Client: An aspartate on a loop of my target, an HTH hxlR-type domain-containing protein, meets both chains of my antibody Fv.

The target is: MDRGNAFDPDCPTRVVLDRIGDKWTVLVIGALEDGPLRFTEVRTRIGGVAPKVLTQTLRAMERDGLLTRTVHAQVPPRVDYELTALGTSLTAPIAMLTDWAESHLTQILASREGYDAALDAR

The starting design is: VH: EVQLVQSGAEVKKPGSSVKVSCKASGGSFSSDTFSWVRQAPGQGLEWMGGILPEFDSPNYAQKFQGRVTITADESTSTAYMELSSLRSEDTAVYYCARKEKDEENGYRYIQSWGQGTLVTVSS VL: NFMLTQPHSVSESPGKTVTISCTRSSGSIIDSPVYWYQQRPGSAPTTVIYRDDYRPSGVPDRFSGSIDSSSNSASLTISGLKTEDEADYYCQSKDILTRYPVFGGGTKLTVL

Co-folded model of the target and the binder:
Amino acid sequence: MDRGNAFDPDCPTRVVLDRIGDKWTVLVIGALEDGPLRFTEVRTRIGGVAPKVLTQTLRAMERDGLLTRTVHAQVPPRVDYELTALGTSLTAPIAMLTDWAESHLTQILASREGYDAALDAR
Amino acid sequence: EVQLVQSGAEVKKPGSSVKVSCKASGGSFSSDTFSWVRQAPGQGLEWMGGILPEFDSPNYAQKFQGRVTITADESTSTAYMELSSLRSEDTAVYYCARKEKDEENGYRYIQSWGQGTLVTVSS
Amino acid sequence: NFMLTQPHSVSESPGKTVTISCTRSSGSIIDSPVYWYQQRPGSAPTTVIYRDDYRPSGVPDRFSGSIDSSSNSASLTISGLKTEDEADYYCQSKDILTRYPVFGGGTKLTVL
Repeated sequence: MDRGNAFDPDCPTRVVLDRIGDKWTVLVIGALEDGPLRFTEVRTRIGGVAPKVLTQTLRAMERDGLLTRTVHAQVPPRVDYELTALGTSLTAPIAMLTDWAESHLTQILASREGYDAALDAR
Repeated sequence: EVQLVQSGAEVKKPGSSVKVSCKASGGSFSSDTFSWVRQAPGQGLEWMGGILPEFDSPNYAQKFQGRVTITADESTSTAYMELSSLRSEDTAVYYCARKEKDEENGYRYIQSWGQGTLVTVSS
Repeated sequence: NFMLTQPHSVSESPGKTVTISCTRSSGSIIDSPVYWYQQRPGSAPTTVIYRDDYRPSGVPDRFSGSIDSSSNSASLTISGLKTEDEADYYCQSKDILTRYPVFGGGTKLTVL
């Protein structure tokens, strides 16, 4: 019987493409790169994210097999989020794209300014 | 006790390449992150790049992009760093560092460093 | 990218307490965990603090780490200074987006 596996996404390239455009996914991967964190710790490291948005992001990542959510039996219960091997494999590709974006930001902004100026003259 | 053993010191001419090895013992080689950090004489630490062997996933500092190649051989538990087009300013001690998961808290940090490899580039 | 600025050198007498600062130039210090490394002359670095304030096994409890978000800085505090603590100390963090490790410039600790 072939069942879905949390570690077997539809297409690794499409998963990366789907996630690169979502800044919260990128930030969560960065926050969890060095080990498990609780929800509040992830939120603090990211900053500027509403709890509902972070919850939705973590849920989507769990569904895609990029992280696991573990409930530790203690009082009060501790809930940890940790990257899976698949989630960890995304850190290098994402870093390359982020580095590209930051390295070319001045050029991109200059192009946007030129386009906007030309549009106004029309 | 050293868990990471690096290849010996090298003297190189400008324009040539160097390949430094880092042999790991113990632990789970494929799931640990191996980083390369260099230190020029009298200077601080500078990250060059790293690799996760399980996925053959290298990444590189922008400064070294195009000149550095980082690889790992799981069958020999050895990480490699090759730096090409050497210049005199590449004279430095090159360290490998192994980031491993702490058994009790699951957090990853550098738990071992190689002894360092002196690469001297002289004309 | 950002820079981590450390004092170039600090000195203090045996038995006293020293604090080495590590100030982040842009973005928030709380964005990523901070690591501290000790490097004695002629030796490879070793980790003395990880994840802001954790100590590896074998590192004395007189080493402690802290974060001060109001000054955008991390600190390494060494109490009960011993002559064996004389070394260079580096902080390290990462940009949460680019994930490039960034080292501070290093601080030479002299124990007089």

Consultant: That aspartate is D34. Binder residues carry VH or VL, target residues have no prefix, and numbering is sequential along each chain. Every structure and binding effect here is predicted, not measured.

Client: Would the binder bind better or worse after VL R99E?

Consultant: Far worse, by prediction. The CDR-L3 arginine forms a salt bridge with E33 and a hydrogen bond to the T91 backbone. The variant has no reliable placement, plausibly because glutamate repels E33. The start remains our baseline, the best design so far.

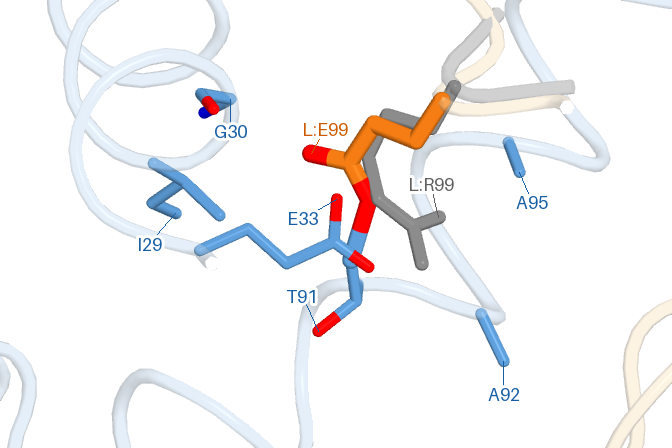
VL R99E near E33 and T91, with the old side chain gray, the new one orange and target residues blue. Throughout, dashed lines are the polar contacts of just the one model drawn; the description keeps to bonds found in a majority of the models.

Client: VH R108Y would impair recognition of the target. True?

Consultant: Not true; predicted recognition stays steady, and the baseline stands. Either residue at this CDR-H3 position rests against D34 and bonds to it backbone to backbone, which probably explains the tolerance.

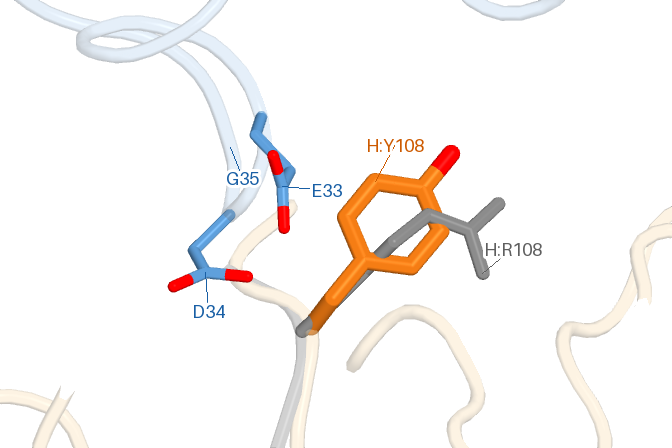
VH R108Y beside E33, D34 and G35.

Client: VL R51L: keep or toss, binding-wise?

Consultant: Either. Modelled binding is about the same, so arginine stays. In CDR-L2 it pairs with E41 but also sits near the positive R45. Leucine gives up attraction and repulsion alike, and the two may cancel.

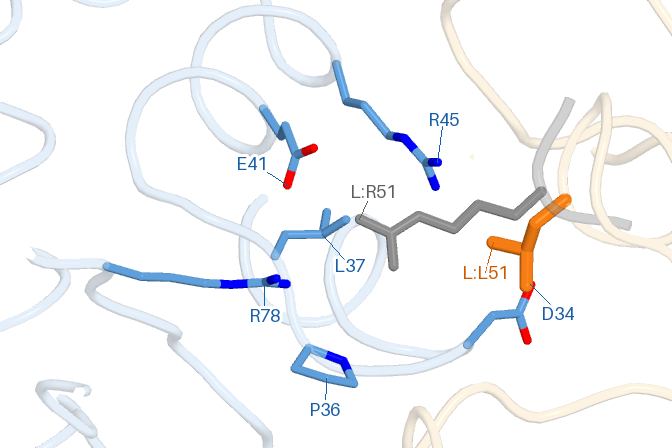
VL R51L near D34, E41 and R45.

Client: Explain what VL S32G does to binding.

Consultant: It enhances predicted binding and becomes the baseline. The CDR-L1 serine only grazes R45, whereas glycine hydrogen-bonds to it through the backbone. Lacking a side chain, glycine may let the loop turn toward that arginine.

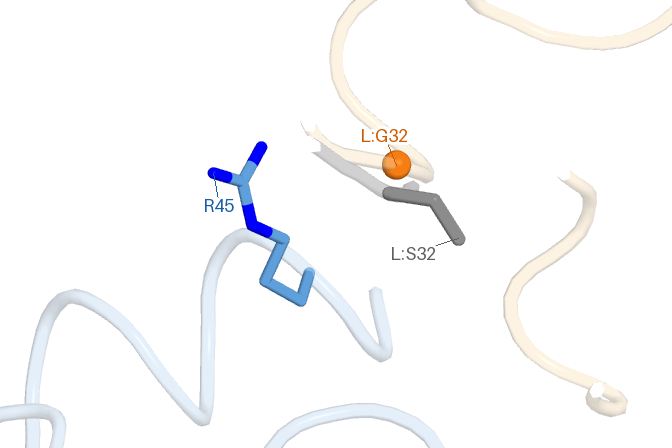
VL S32G beside R45.

Client: Could VL R51N with VL K94H cost the binder some grip?

Consultant: Yes, the computed grip loosens sharply, so both are dropped. In the baseline, VL R51 pairs with E41, and VL K94 in CDR-L3 bridges E33 and D34. The variant cannot be placed with confidence. Lost positive charge is a likely cause, though neither swap is isolated.

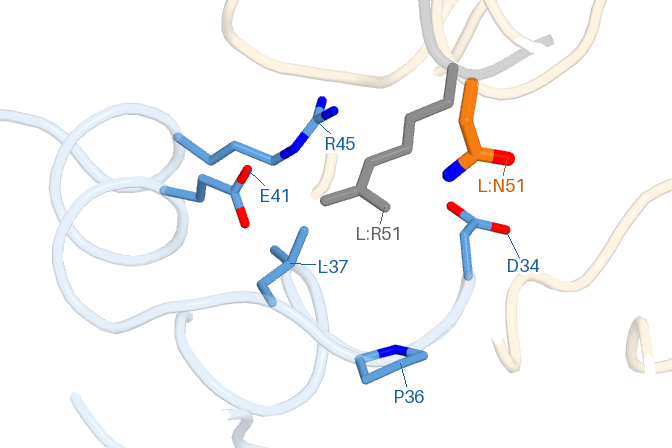
VL R51N near D34, E41 and R45.

Client: Is binding better or worse after VH L52I?

Consultant: Better, as modelled, and it carries forward. Both CDR-H2 side chains merely brush T88, so local contacts don't explain the gain. Elsewhere, VL Y100 gains a hydrogen bond to D99, while VL D52 loses a salt bridge with R45.

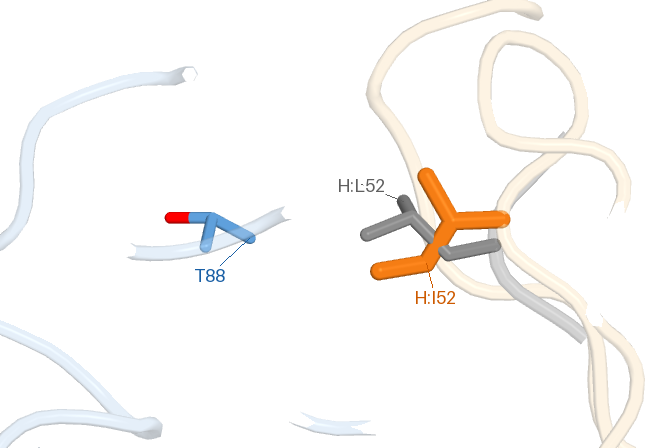
VH L52I beside T88.

Client: VL Y100R would impair recognition. True?

Consultant: Not true; recognition is expected to hold level, and tyrosine stays in the baseline. This CDR-L3 swap trades packing and a hydrogen bond at D99 for salt bridges with D99 and E102, apparently an even exchange.

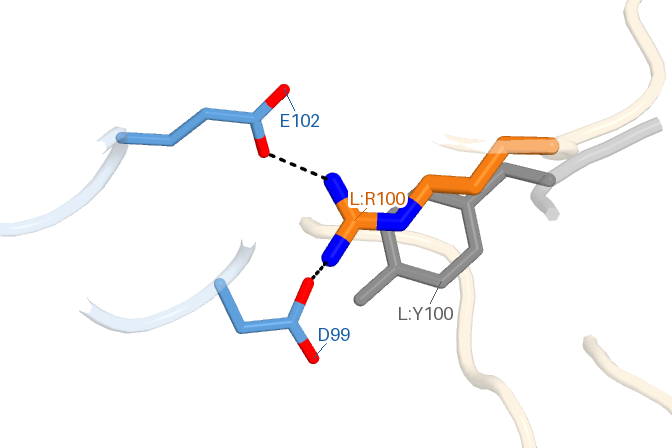
VL Y100R with D99 and E102.

Client: Keep or toss VH G106R?

Consultant: Toss; predicted binding worsens greatly. This CDR-H3 glycine lies lightly against D34, G35, P36 and E82. With arginine, no dependable arrangement emerges, perhaps because a long side chain has no room there, even with acids nearby.

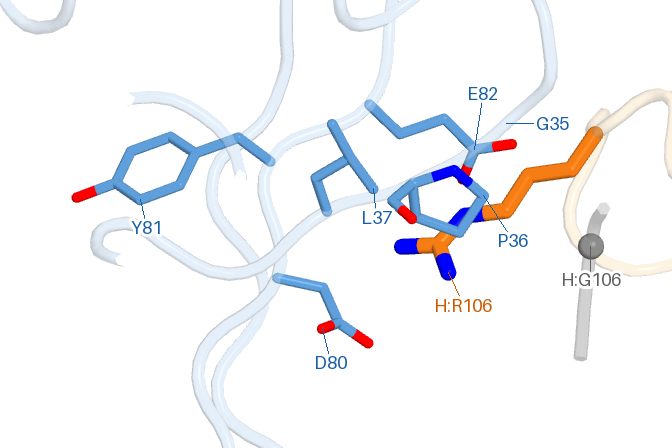
VH G106R laid onto the baseline's pose, near G35, P36 and E82.

Client: What do VL I30V and VL D31S together do to binding?

Consultant: They enhance it in the model, and both join the baseline. In CDR-L1, isoleucine only skims T44 and R45, while the smaller valine settles against T44 and makes a backbone hydrogen bond to R45. VL position 31 hardly reaches R45 either way. The loop may fit more closely, but the credit belongs to the pair.

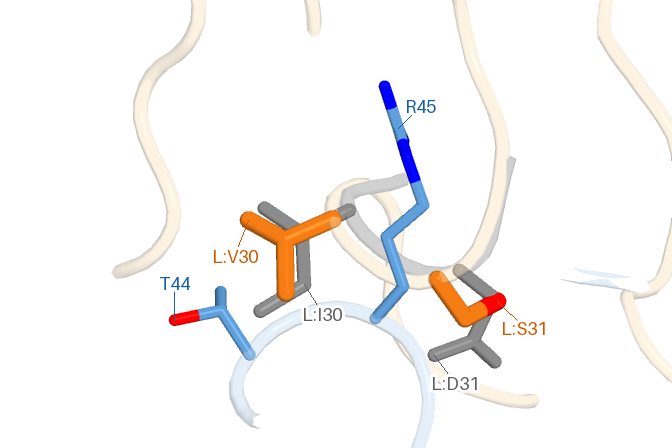
VL I30V and VL D31S beside T44 and R45.

Client: Could VH Y107F with VL R99K weaken the grip?

Consultant: Yes, the predicted grip loosens, so neither is kept. Lysine loses arginine's hold on G30, E33 and T91, and VL K94 loses its bridge to D34. The CDR-H3 ring shifts from P36 to D34 and G35. I suspect the lost arginine contacts, but both swaps could contribute.

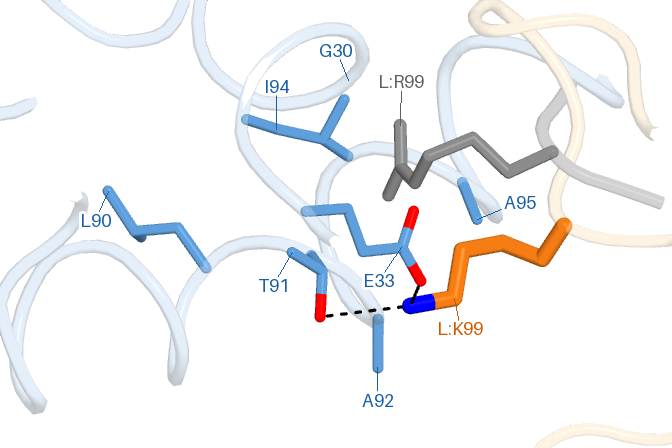
VL R99K near G30, E33, T91 and A95.

Client: Better or worse with VH P58T plus VL Y100R?

Consultant: Better, by prediction, and this becomes the baseline. Tyrosine has no stable contact by this point, whereas arginine bridges D99 and E102. The CDR-H2 threonine scarcely meets A95, but its neighbour VH S57 gains hydrogen bonds to T91 and the A92 backbone. Removing proline may free the loop. Since VL Y100R alone is neutral on an earlier baseline, the gain may depend on its partner or the changed background.

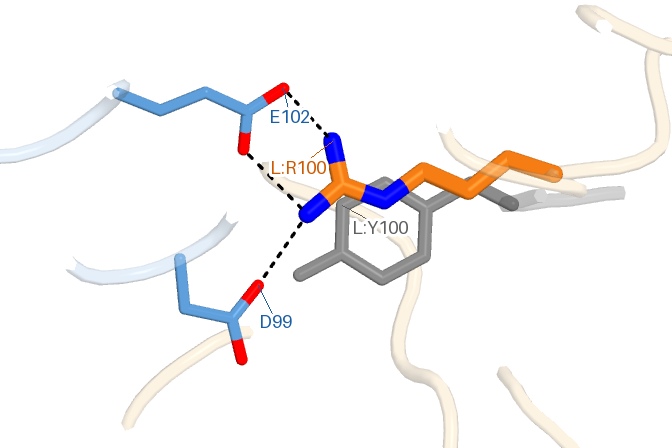
VL Y100R facing D99 and E102.

Client: VH F55L would impair recognition. True?

Consultant: True, modelled recognition suffers, so phenylalanine stays. Its CDR-H2 ring covers A85, T88 and S89. Leucine loses A85, and the VH S57 hydrogen bonds vanish too, suggesting that the ring steadies the loop on this helix.

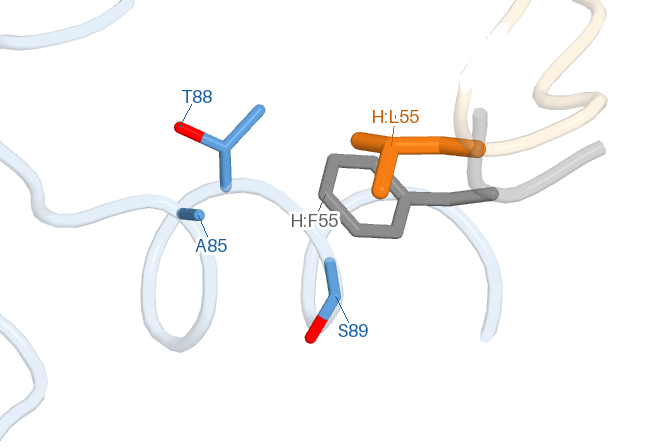
VH F55L against A85, T88 and S89.

Client: VL R99K with VL R100K: keep or toss?

Consultant: Toss; computed binding worsens. VL K99 still lies against E33 and T91 but lacks the salt bridge and hydrogen bond, and VL K100 pairs with D99 without E102. Charge is unchanged, so arginine's reach and broad hydrogen-bonding tip probably matter at one or both positions.

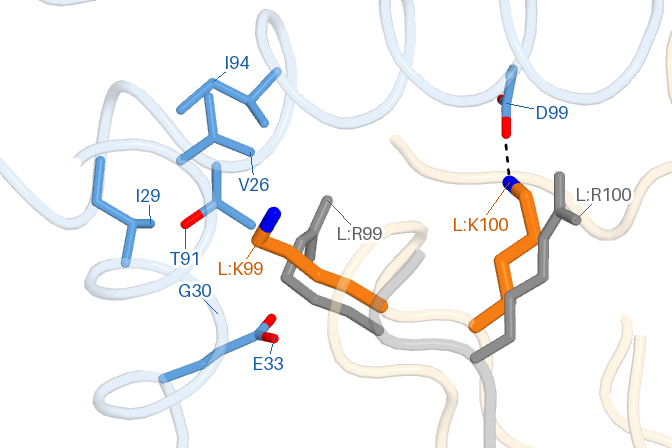
VL R99K and VL R100K near E33, T91 and D99.

Client: Explain the effect of VH Y107V.

Consultant: It leaves predicted binding essentially unchanged, and the baseline stands. Here both residues make only glancing contact with D34, G35 and P36, so the ring seems dispensable.

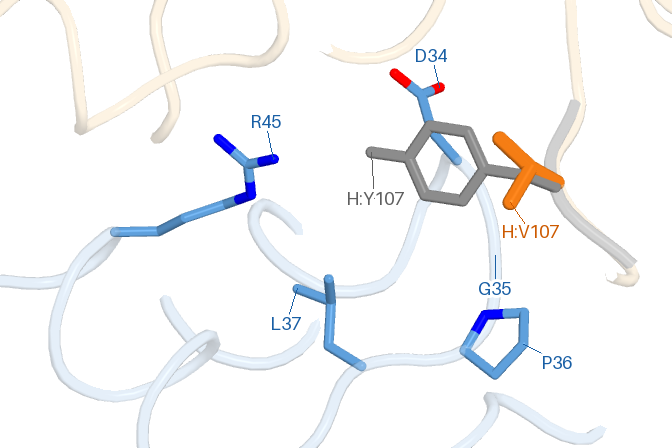
VH Y107V beside D34, G35 and P36.

Client: Could VH I52H with VH S57F cost some grip?

Consultant: Yes, the grip is expected to loosen, and both are dropped. Phenylalanine rests on T91 and A92 but lacks serine's hydrogen-bonding hydroxyl, a plausible cause. Histidine, like isoleucine, only brushes T88, though its share is unknown.

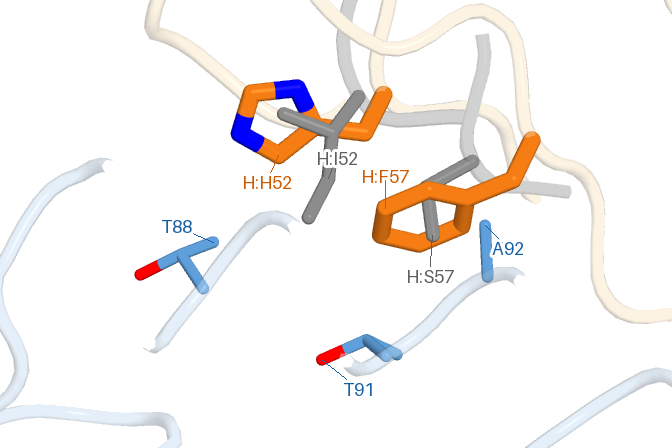
VH S57F and VH I52H near T88, T91 and A92.

Client: Would binding be better or worse after VH K101R?

Consultant: Neither; it is predicted to be similar, so lysine stays. Both form a salt bridge from CDR-H3 to E82, where either positive group appears to serve.

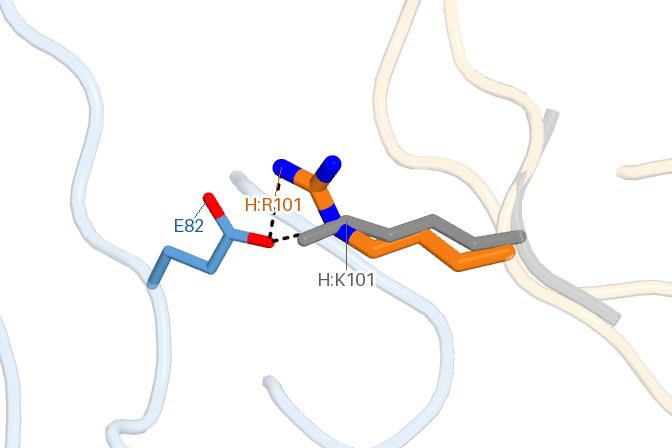
VH K101R beside E82.

Client: VH I52H with VH K99E would impair recognition. True?

Consultant: True, and severely in the model, so the baseline holds. The CDR-H3 lysine pairs with D34, whereas glutamate puts a negative charge beside it. Histidine makes no lasting contact, and VH S57 loses its hold on T91 and A92. Repulsion probably hurts, but the histidine may too.

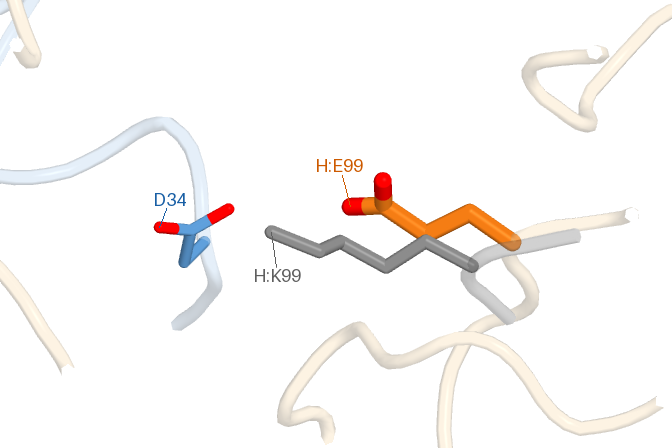
VH K99E beside D34.

Client: Which design comes out best overall?

Consultant: The variant carrying VH L52I, VH P58T, VL I30V, VL D31S, VL S32G and VL Y100R. It is predicted to bind far better than the start, with a confidently modelled interface.

Its sequence is: VH: EVQLVQSGAEVKKPGSSVKVSCKASGGSFSSDTFSWVRQAPGQGLEWMGGIIPEFDSTNYAQKFQGRVTITADESTSTAYMELSSLRSEDTAVYYCARKEKDEENGYRYIQSWGQGTLVTVSS VL: NFMLTQPHSVSESPGKTVTISCTRSSGSIVSGPVYWYQQRPGSAPTTVIYRDDYRPSGVPDRFSGSIDSSSNSASLTISGLKTEDEADYYCQSKDILTRRPVFGGGTKLTVL

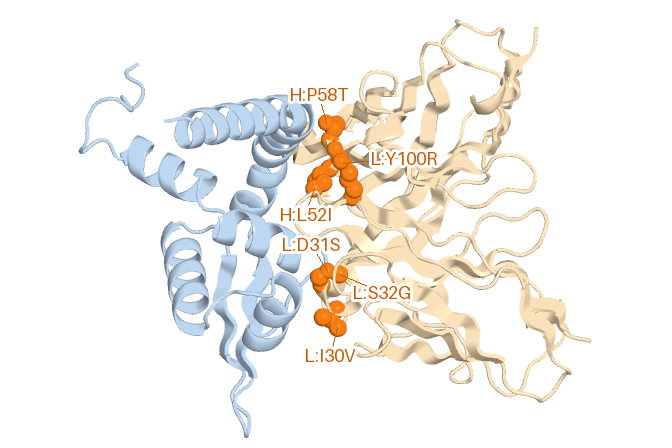
The whole final complex, with the target pale blue, the binder pale orange and side chains that differ from the start as orange spheres.

Client: So what does this target want from a binder?

Consultant: The predictions favor positive side chains facing its acids: VH K99 at D34, VL K94 at E33 and D34, and lysine or arginine at VH 101 for E82. They prefer arginines to a pair of lysines at VL 99, facing E33, and VL 100, facing D99 and E102.

They also favor an aromatic VH F55 and a small, polar VH S57 along the helical stretch from A85 to A92. Near T44 and R45, they favor compact CDR-L1 residues, notably VL G32, whose backbone can bond to the target's arginine.

They argue against acids facing E33 or D34, bulk at VH G106, and seemingly conservative swaps that keep a charge but lose the bonds that go with it.